Designing a minibinder against an Actinomycetes DUF4180 protein

The target, a DUF4180 domain-containing protein from Actinomycetes: MERWGTETVGVWDGAVLDGAGAAGDLVGAAFSVGVEWVVLPVARLGADFFALRTGVAGEIVQKCANYRLRLLVVGDISAHTAASGALRDFVREANRGRHVWFADTAADAVARLGGTPSRRPGGKAGAAAPGDD

The starting binder, 76 residues long: MSEEAYEFILILFSFVIGYLEGFIKNPSRRLLEFFLESKEEFEEEWSKLSEEEQEELKREAREFYEKHKNKIRVVN

In silico complex, binder last:
């Protein structure tokens, strides 16, 4: 049994999250199986997530905060952040929070969880996107 | 009832269904605390519904749970 401390972790295995309703689907699925941490491969995020004007990314962050869920997006998004300064800022701010984090690889994601998930201090510089500096 | 309140009820019900049916074997302390802290708001929204609306929402919550339970693979 691989429980990470007192919390459970699940990997998103549903359809690509895109468009309106993506945030609700994510939260609904997490609560249906009782996980607090959802690992979300970048390949399961649609174009609307990366196009901030659609509101999809913002709604996902807001619902995760409202329902106290934690989302870990795993994969290389450098092409997206290179093309959009607004998205780069969004990712940076999300990494400073407690609800949605971005990690380059699954190994980085697992290391960040430490196998014993715990409350993290706010404003910690280590929450910034890796490789920015 | 607002769409946000309707969604809230479905989400909390889906958690209850998953727990009672044994699919959620070891829910985290934080999820249990969120559920307990949300109970009064749930009951307030629930009390606004007629008996007929409550029965329909129970059926919808089961469908919601069945639709969503396979979208996440628990890794423990």
């Amino acid at each position: 049994m691989e429980r990470w401390g007192t919390e459970t972790v699940g990997v998103w295995d549903g359809a690509v999250l895109d468009g309106a309703g993506a945030a609700g689907d994510l939260v609904g699925a997490a609560f249906s199986v009782g996980v607090e941490w959802v690992v979300l491969p970048v390949a399961r995020l649609g174009a609307d997530f990366f196009a901030l004007r659609t509101g999809v990314a913002g709604e996902i962050v807001q619902k995760c905060a409202n329902y106290r869920l934690r989302l870990l997006v795993v994969g290389d998004i450098s092409a997206h952040t290179a093309a959009s300064g607004a998205l780069r800022d969004f990712v940076r701010e999300a990494n400073r929070g407690r609800h949605v984090w971005f990690a380059d690889t699954a190994a980085d994601a697992v290391a960040r969880l430490g196998g014993t998930p715990s409350r993290r201090p706010g404003g910690k510089a280590g929450a910034a996107a890796p490789g920015d500096d | 009832m607002s769409e946000e309140a309707y969604e809230f009820i479905l989400i909390l019900f889906s958690f209850v269904i998953g727990y009672l049916e044994g699919f959620i074997k070891n829910p985290s302390r934080r999820l249990l605390e969120f559920f307990l802290e949300s109970k009064e708001e749930f009951e307030e929204e629930w009390s606004k519904l007629s008996e007929e609306e409550q029965e329909e929402l129970k059926r919808e919550a089961r469908e919601f749970y069945e639709k969503h339970k396979n979208k996440i693979r628990v890794v423990n």

The site includes the target's helix from Gly24 to Val33, the loop from Gly34 to Glu36, a strand from Val9 to Trp12, and a patch around Tyr67. The binder meets it with three helices and a short strand. All structures and binding effects here are predicted by computer, not measured.

Each candidate alters the current lead, initially the starting binder, and is compared with it. Replaced residues always belong to the binder.

1. Problem: What happens with tryptophan in place of Ser14, in the first helix? Solution: The modelled interface deteriorates. Serine rests against the target's Ser32, whereas tryptophan finds no lasting contact, and hydrogen bonds to the target's Asp25 and Glu36 disappear elsewhere. The large ring may simply lack room.

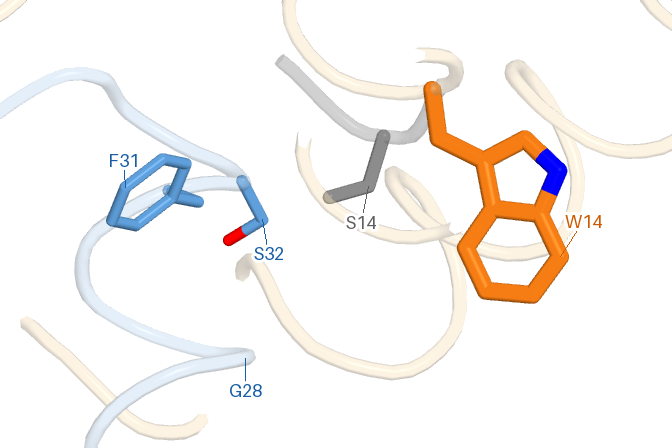
Tryptophan in place of Ser14 near the target's Gly28, Phe31 and Ser32, with the old side chain gray, the new one orange and target residues blue. Only one of the repeated predictions is pictured each time, with dashes for its possible hydrogen bonds; a bond that most other predictions lack is treated as absent in the text.

2. Problem: How does aspartate fare in place of His68, in the third helix? Solution: The modelled interface deteriorates sharply, leaving no reliable binding position. Histidine hydrogen-bonds to the target's Asp25 and covers its Gly28 and Ala29. Aspartate probably brings one negative charge too close to another.

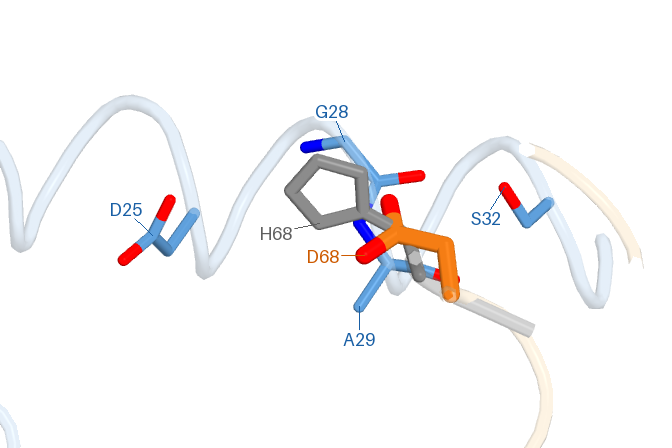
Aspartate in place of His68, beside the target's Asp25, Gly28 and Ala29.

3. Problem: What about alanine in place of Leu31, in the second helix? Solution: This gives a poorer modelled interface. Leucine lies against the target's Phe31, Gly34 and Val35, while alanine only grazes the first two. A lone methyl group seems too short to cover this nonpolar patch.

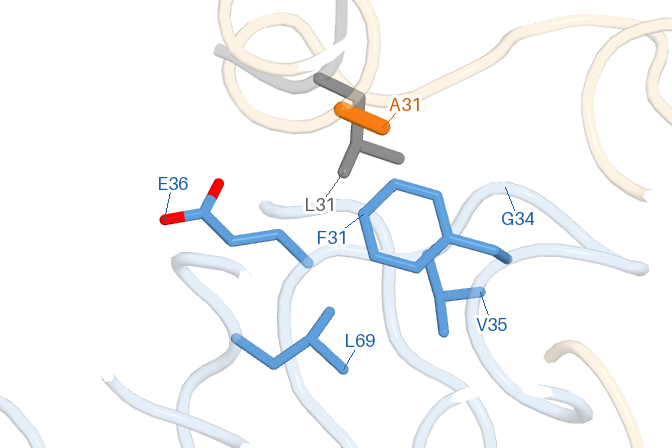
Alanine in place of Leu31, near the target's Phe31, Gly34 and Val35.

4. Problem: What follows from isoleucine in place of Phe15, glutamate in place of Leu31, aspartate in place of Glu37 and alanine in place of Arg73? Solution: The modelled interface deteriorates badly. Asp37 keeps the salt bridge to the target's Arg68, and Ala73 the backbone bond to its Val11. However, Ile15 loses the target's Gly34, and Glu31 loses its Phe31 and Val35. Reduced nonpolar packing is a plausible cause, though no replacement is isolated.

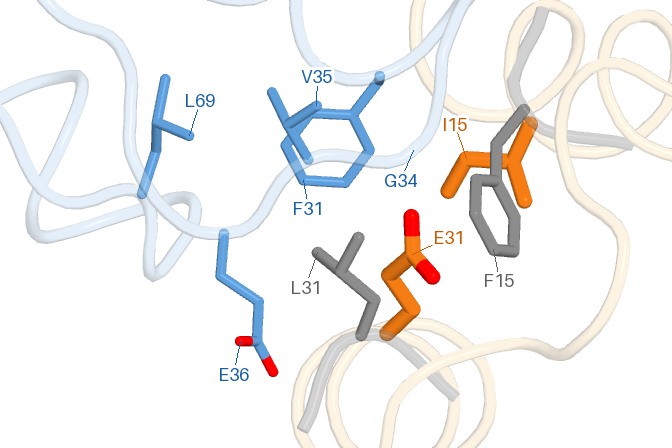
Glutamate in place of Leu31 and isoleucine in place of Phe15, around the target's Phe31, Gly34 and Val35.

5. Problem: What does isoleucine in place of Phe15 do alone? Solution: Severe deterioration follows, and the modelled binder has no dependable placement. Phenylalanine spans the target's Phe31 and Gly34. Glycine leaves backbone exposed, which a flat ring probably covers better than a short, branched side chain.

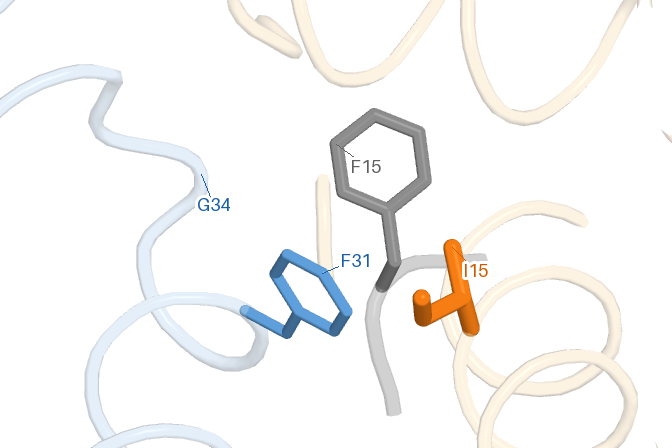
Isoleucine in place of Phe15, by the target's Phe31 and Gly34.

6. Problem: How about proline in place of Asn26, alanine in place of Arg30, arginine in place of Phe34 and tyrosine in place of His68? Solution: The modelled interface deteriorates greatly, with no convincing arrangement left. Asn26 only brushes the target, but Arg30 pairs with the target's Glu36, Phe34 packs beside its Arg68, and His68 bonds to its Asp25. The new arginine could repel that Arg68, though blame cannot be assigned.

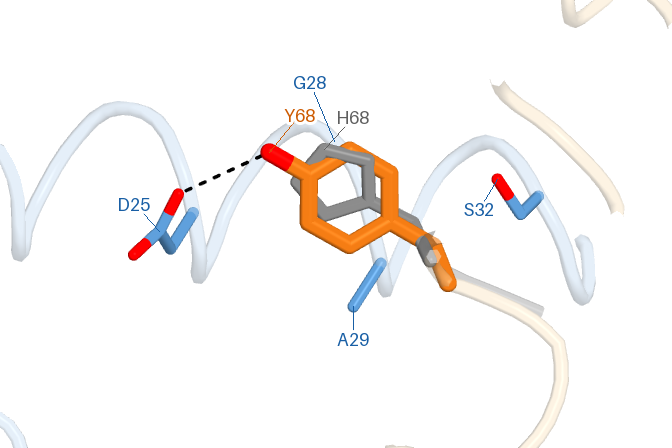
Tyrosine in place of His68, near the target's Asp25, Gly28 and Ala29.

7. Problem: What comes of leucine in place of Ile11, in the first helix? Solution: The modelled interface holds about level, and the current lead stays. Both isomers touch the target's Val27, Phe31 and Tyr67, suggesting some freedom in shape. Elsewhere, a hydrogen bond to the target's Tyr67 appears and one to its Asp25 vanishes.

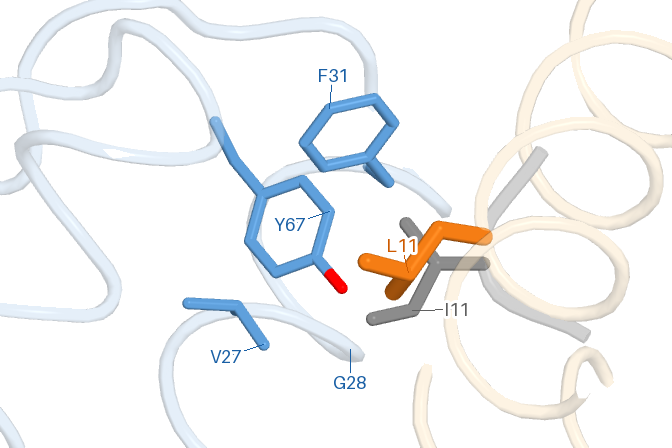
Leucine in place of Ile11, among the target's Val27, Phe31 and Tyr67.

8. Problem: What results from tyrosine in place of Glu7, alanine in place of Leu31, valine in place of Phe34 and arginine in place of Ile72? Solution: The modelled interface suffers heavily, and the binder's location becomes uncertain. Glu7's salt bridge to the target's Lys63 is removed, and two side chains touching its Phe31 shrink. Ile72 fills a nonpolar pocket including the target's Trp12, Val33 and Val38, where a charge is probably costly. Several of these changes could contribute.

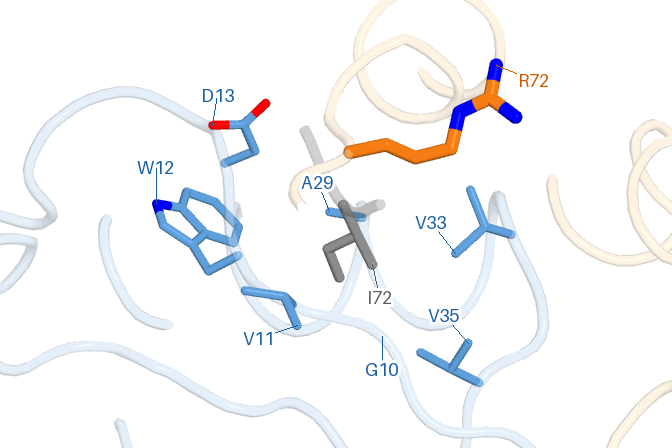
Arginine in place of Ile72, laid onto the earlier design's pose, near the target's Trp12, Ala29 and Val33.

9. Problem: What about isoleucine in place of Ser14, histidine in place of Phe34, and glutamine in place of both Lys71 and Arg73? Solution: The modelled interface deteriorates steeply, yielding no trustworthy complex. Glutamine could keep both positions' backbone hydrogen bonds, but not Lys71's salt bridge to the target's Asp25. Added bulk at 14 and polarity at 34 are also suspects.

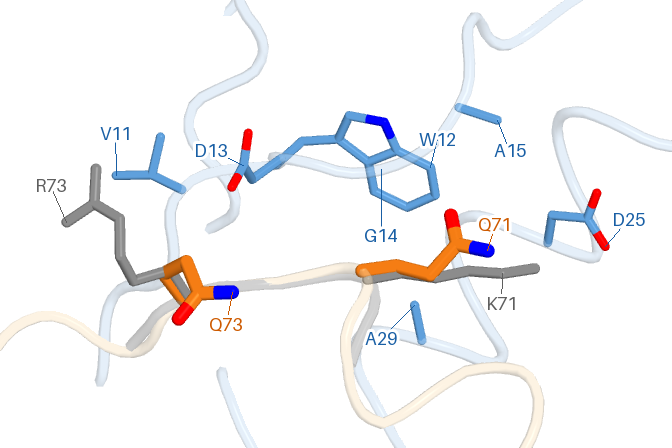
Glutamine in place of Lys71 and Arg73, along the target's Val11 to Gly14 and near its Asp25.

10. Problem: How does methionine fare in place of Phe34, in the second helix? Solution: Here the modelled interface deteriorates. Methionine reaches the same target residues, Phe31, Tyr67 and Arg68, although the binder's Ser28 loses its hydrogen bond to the target's Glu36. The contacts explain little, but a rigid ring may suit aromatic neighbours better than a flexible chain.

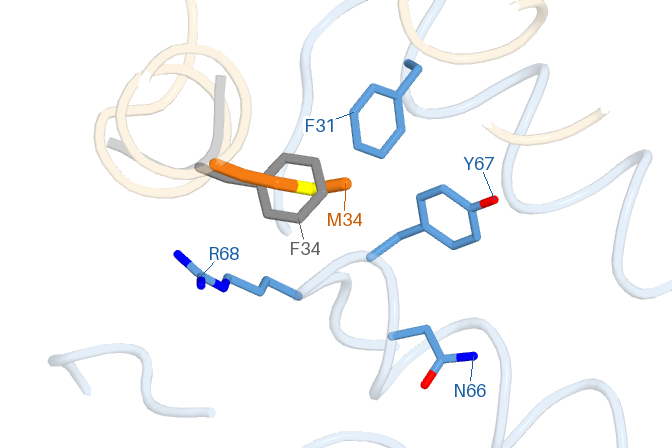
Methionine in place of Phe34, facing the target's Phe31, Tyr67 and Arg68.

11. Problem: What happens with glutamate in place of Phe8, leucine in place of Lys39, arginine in place of Glu40 and lysine in place of Glu63? Solution: A large deterioration leaves the modelled binder without a credible position. Only Phe8 has a steady target contact, against Tyr67. Trading that ring for a charge may hurt, but the others could disturb the binder's own fold.

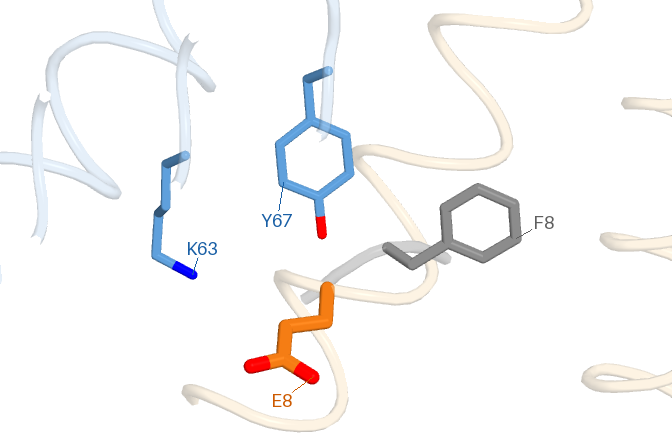
Glutamate in place of Phe8, near the target's Lys63 and Tyr67.

12. Problem: What does leucine do in place of Ile72, on the binder's strand? Solution: The modelled interface improves, making this the current lead. Leucine loses the target's Val35 but keeps its Gly10, Trp12, Ala29, Ala30, Val33 and Val38. Nearby, the binder's Arg73 gains a salt bridge to the target's Glu2, and Asn76 a hydrogen bond to the target's Thr8, while the binder's Val75 trades packing partners. Branching farther from the backbone may let the strand settle better.

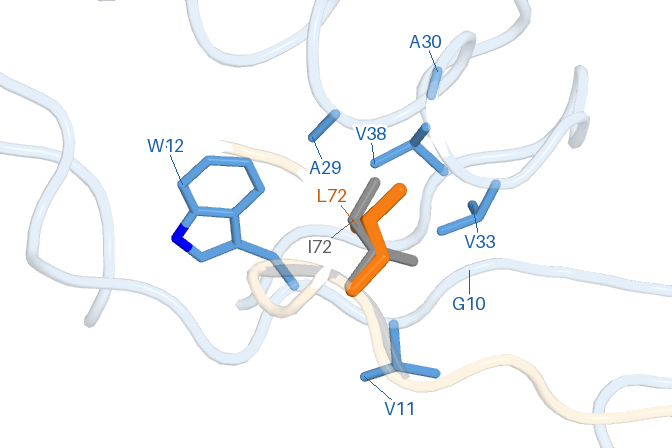
Leucine in place of Ile72, surrounded by the target's Trp12, Ala29, Ala30, Val33 and Val38.

13. Problem: What comes of serine in place of Phe15, in the first helix? Solution: The modelled interface deteriorates substantially. Serine touches the target's Phe31 and hydrogen-bonds to its backbone, but the target's Gly34 loses contacts with binder positions 15, 28 and 31. One polar bond apparently cannot substitute for the ring's broad surface.

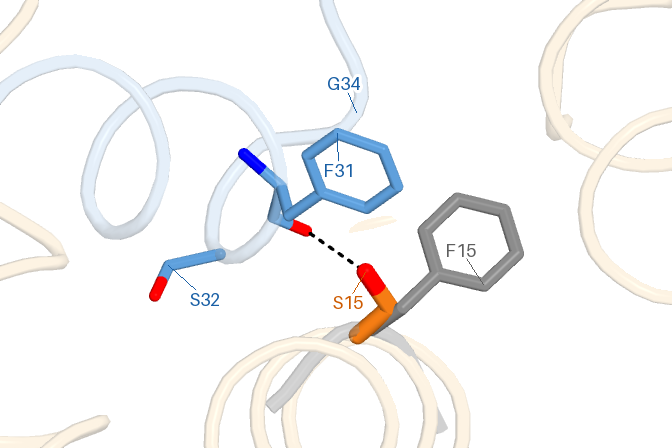
Serine in place of Phe15, beside the target's Phe31, Ser32 and Gly34.

14. Problem: How does histidine in place of Phe34 behave alone? Solution: The result is a far poorer modelled interface. Phenylalanine nestles against the target's Phe31, Tyr67 and Arg68, whereas histidine maintains no target contact. Given methionine's result, this position seems to need a ring that is also nonpolar.

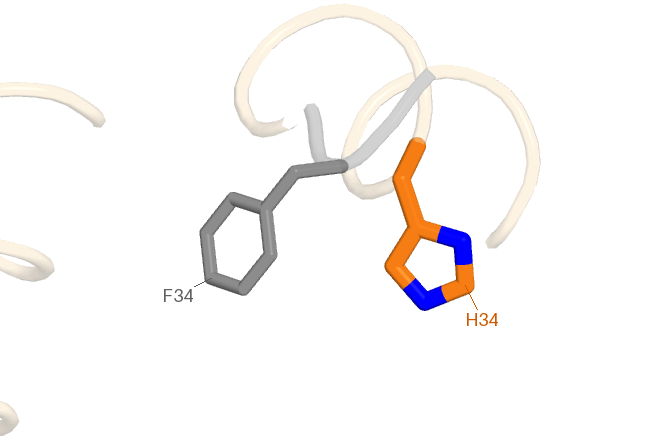
Histidine in place of Phe34, with the old binder laid onto the new pose.

15. Problem: What follows from phenylalanine in place of Glu7, valine in place of Ile11, alanine in place of Ser14 and threonine in place of Arg30? Solution: The modelled interface improves, and all four enter the current lead. Phe7 exchanges a salt bridge to the target's Lys63 for packing against its Gly24, Val27, Lys63 and Tyr67. Val11 keeps isoleucine's partners, and Ala14 sits against the target's Ser32, which serine now only skims. Thr30 hydrogen-bonds to the target's Glu36 instead of forming a salt bridge, and removes a positive charge near its Arg70. Wider packing and less repulsion may both help, but their shares are unknown.

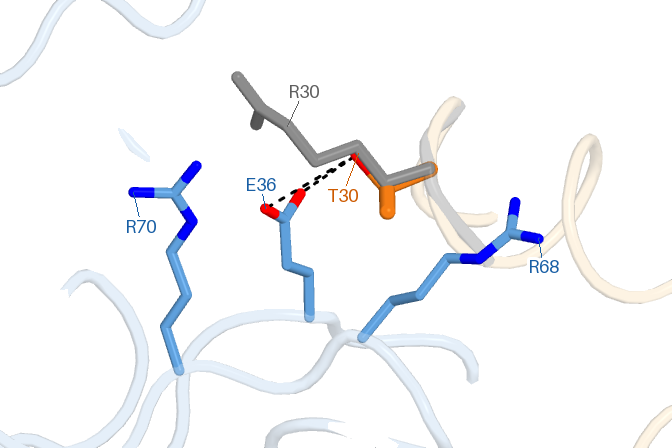
Threonine in place of Arg30, near the target's Glu36, Arg68 and Arg70.

16. Problem: What about leucine in place of Glu4, isoleucine in place of Phe15, proline in place of Ile24 and aspartate in place of Arg73? Solution: The modelled interface deteriorates markedly. Position 4 contributes little contact either way. Ile15 reaches the target's Tyr67 but again loses its Gly34, while Pro24, in a loop, loses the target's Ser32 and Gly34. Asp73 cannot pair with the target's Glu2. Isoleucine's earlier result makes it a likely contributor.

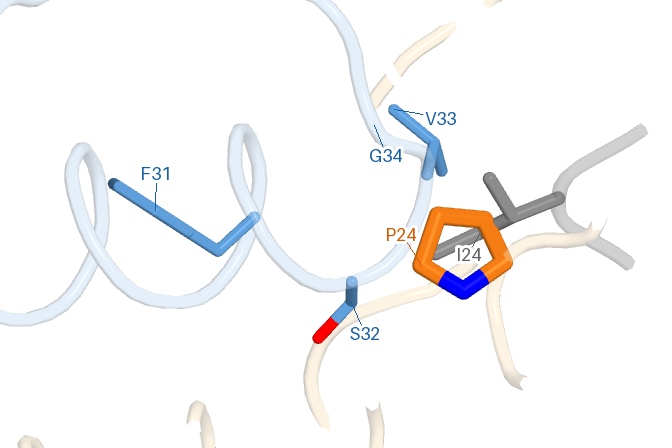
Proline in place of Ile24, by the target's Ser32, Val33 and Gly34.

17. Problem: What happens with leucine in place of Ile17, proline in place of Leu31, leucine in place of Lys39 and isoleucine in place of Leu72? Solution: The modelled interface deteriorates drastically, and no binding position is well supported. Ile17 and Lys39 have no lasting target contacts, and isoleucine at 72 previously fitted its pocket. Proline is thus the main suspect, since it could distort the second helix and sacrifice packing around the target's Phe31 and Val35.

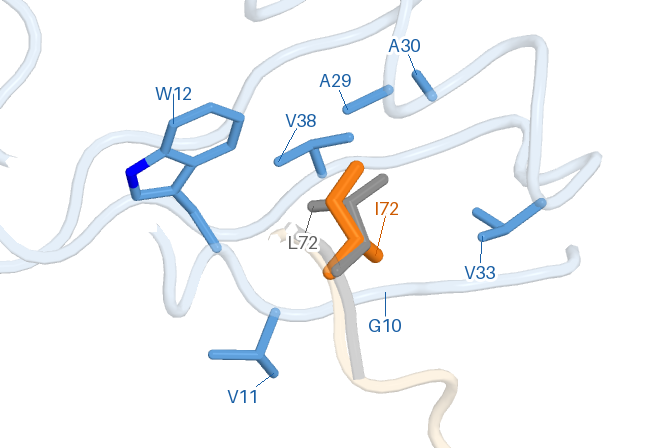
Isoleucine in place of Leu72, near the target's Trp12, Ala29, Val33 and Val38.

The best design is candidate 15, which carries Phe7, Val11, Ala14, Thr30 and Leu72. Its modelled interface is confidently predicted and greatly improved over the start.

The final sequence: MSEEAYFFILVLFAFVIGYLEGFIKNPSRTLLEFFLESKEEFEEEWSKLSEEEQEELKREAREFYEKHKNKLRVVN

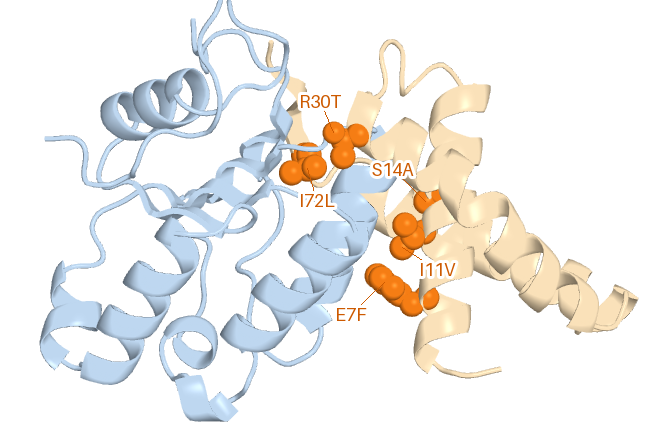
The final complex, with the target pale blue, the binder pale orange and side chains that differ from the start as orange spheres.

For this target, the predictions favor a nonpolar cover around its Phe31: phenylalanine at binder positions 15 and 34, leucine at 31 and an aliphatic side chain at 11. They also favor leucine at 72, in the pocket beside the target's Trp12, on a strand that bonds to the target's backbone, and histidine at 68, facing the target's Asp25. Phe7, Val11, Ala14 and Thr30 are supported as a group.

They argue against great bulk at 14, a negative charge at 68, trimming Leu31, and aliphatic or polar substitutes for the rings at 15 and 34. Charge at 72 and proline at 31 also look risky, although both appear only alongside other replacements.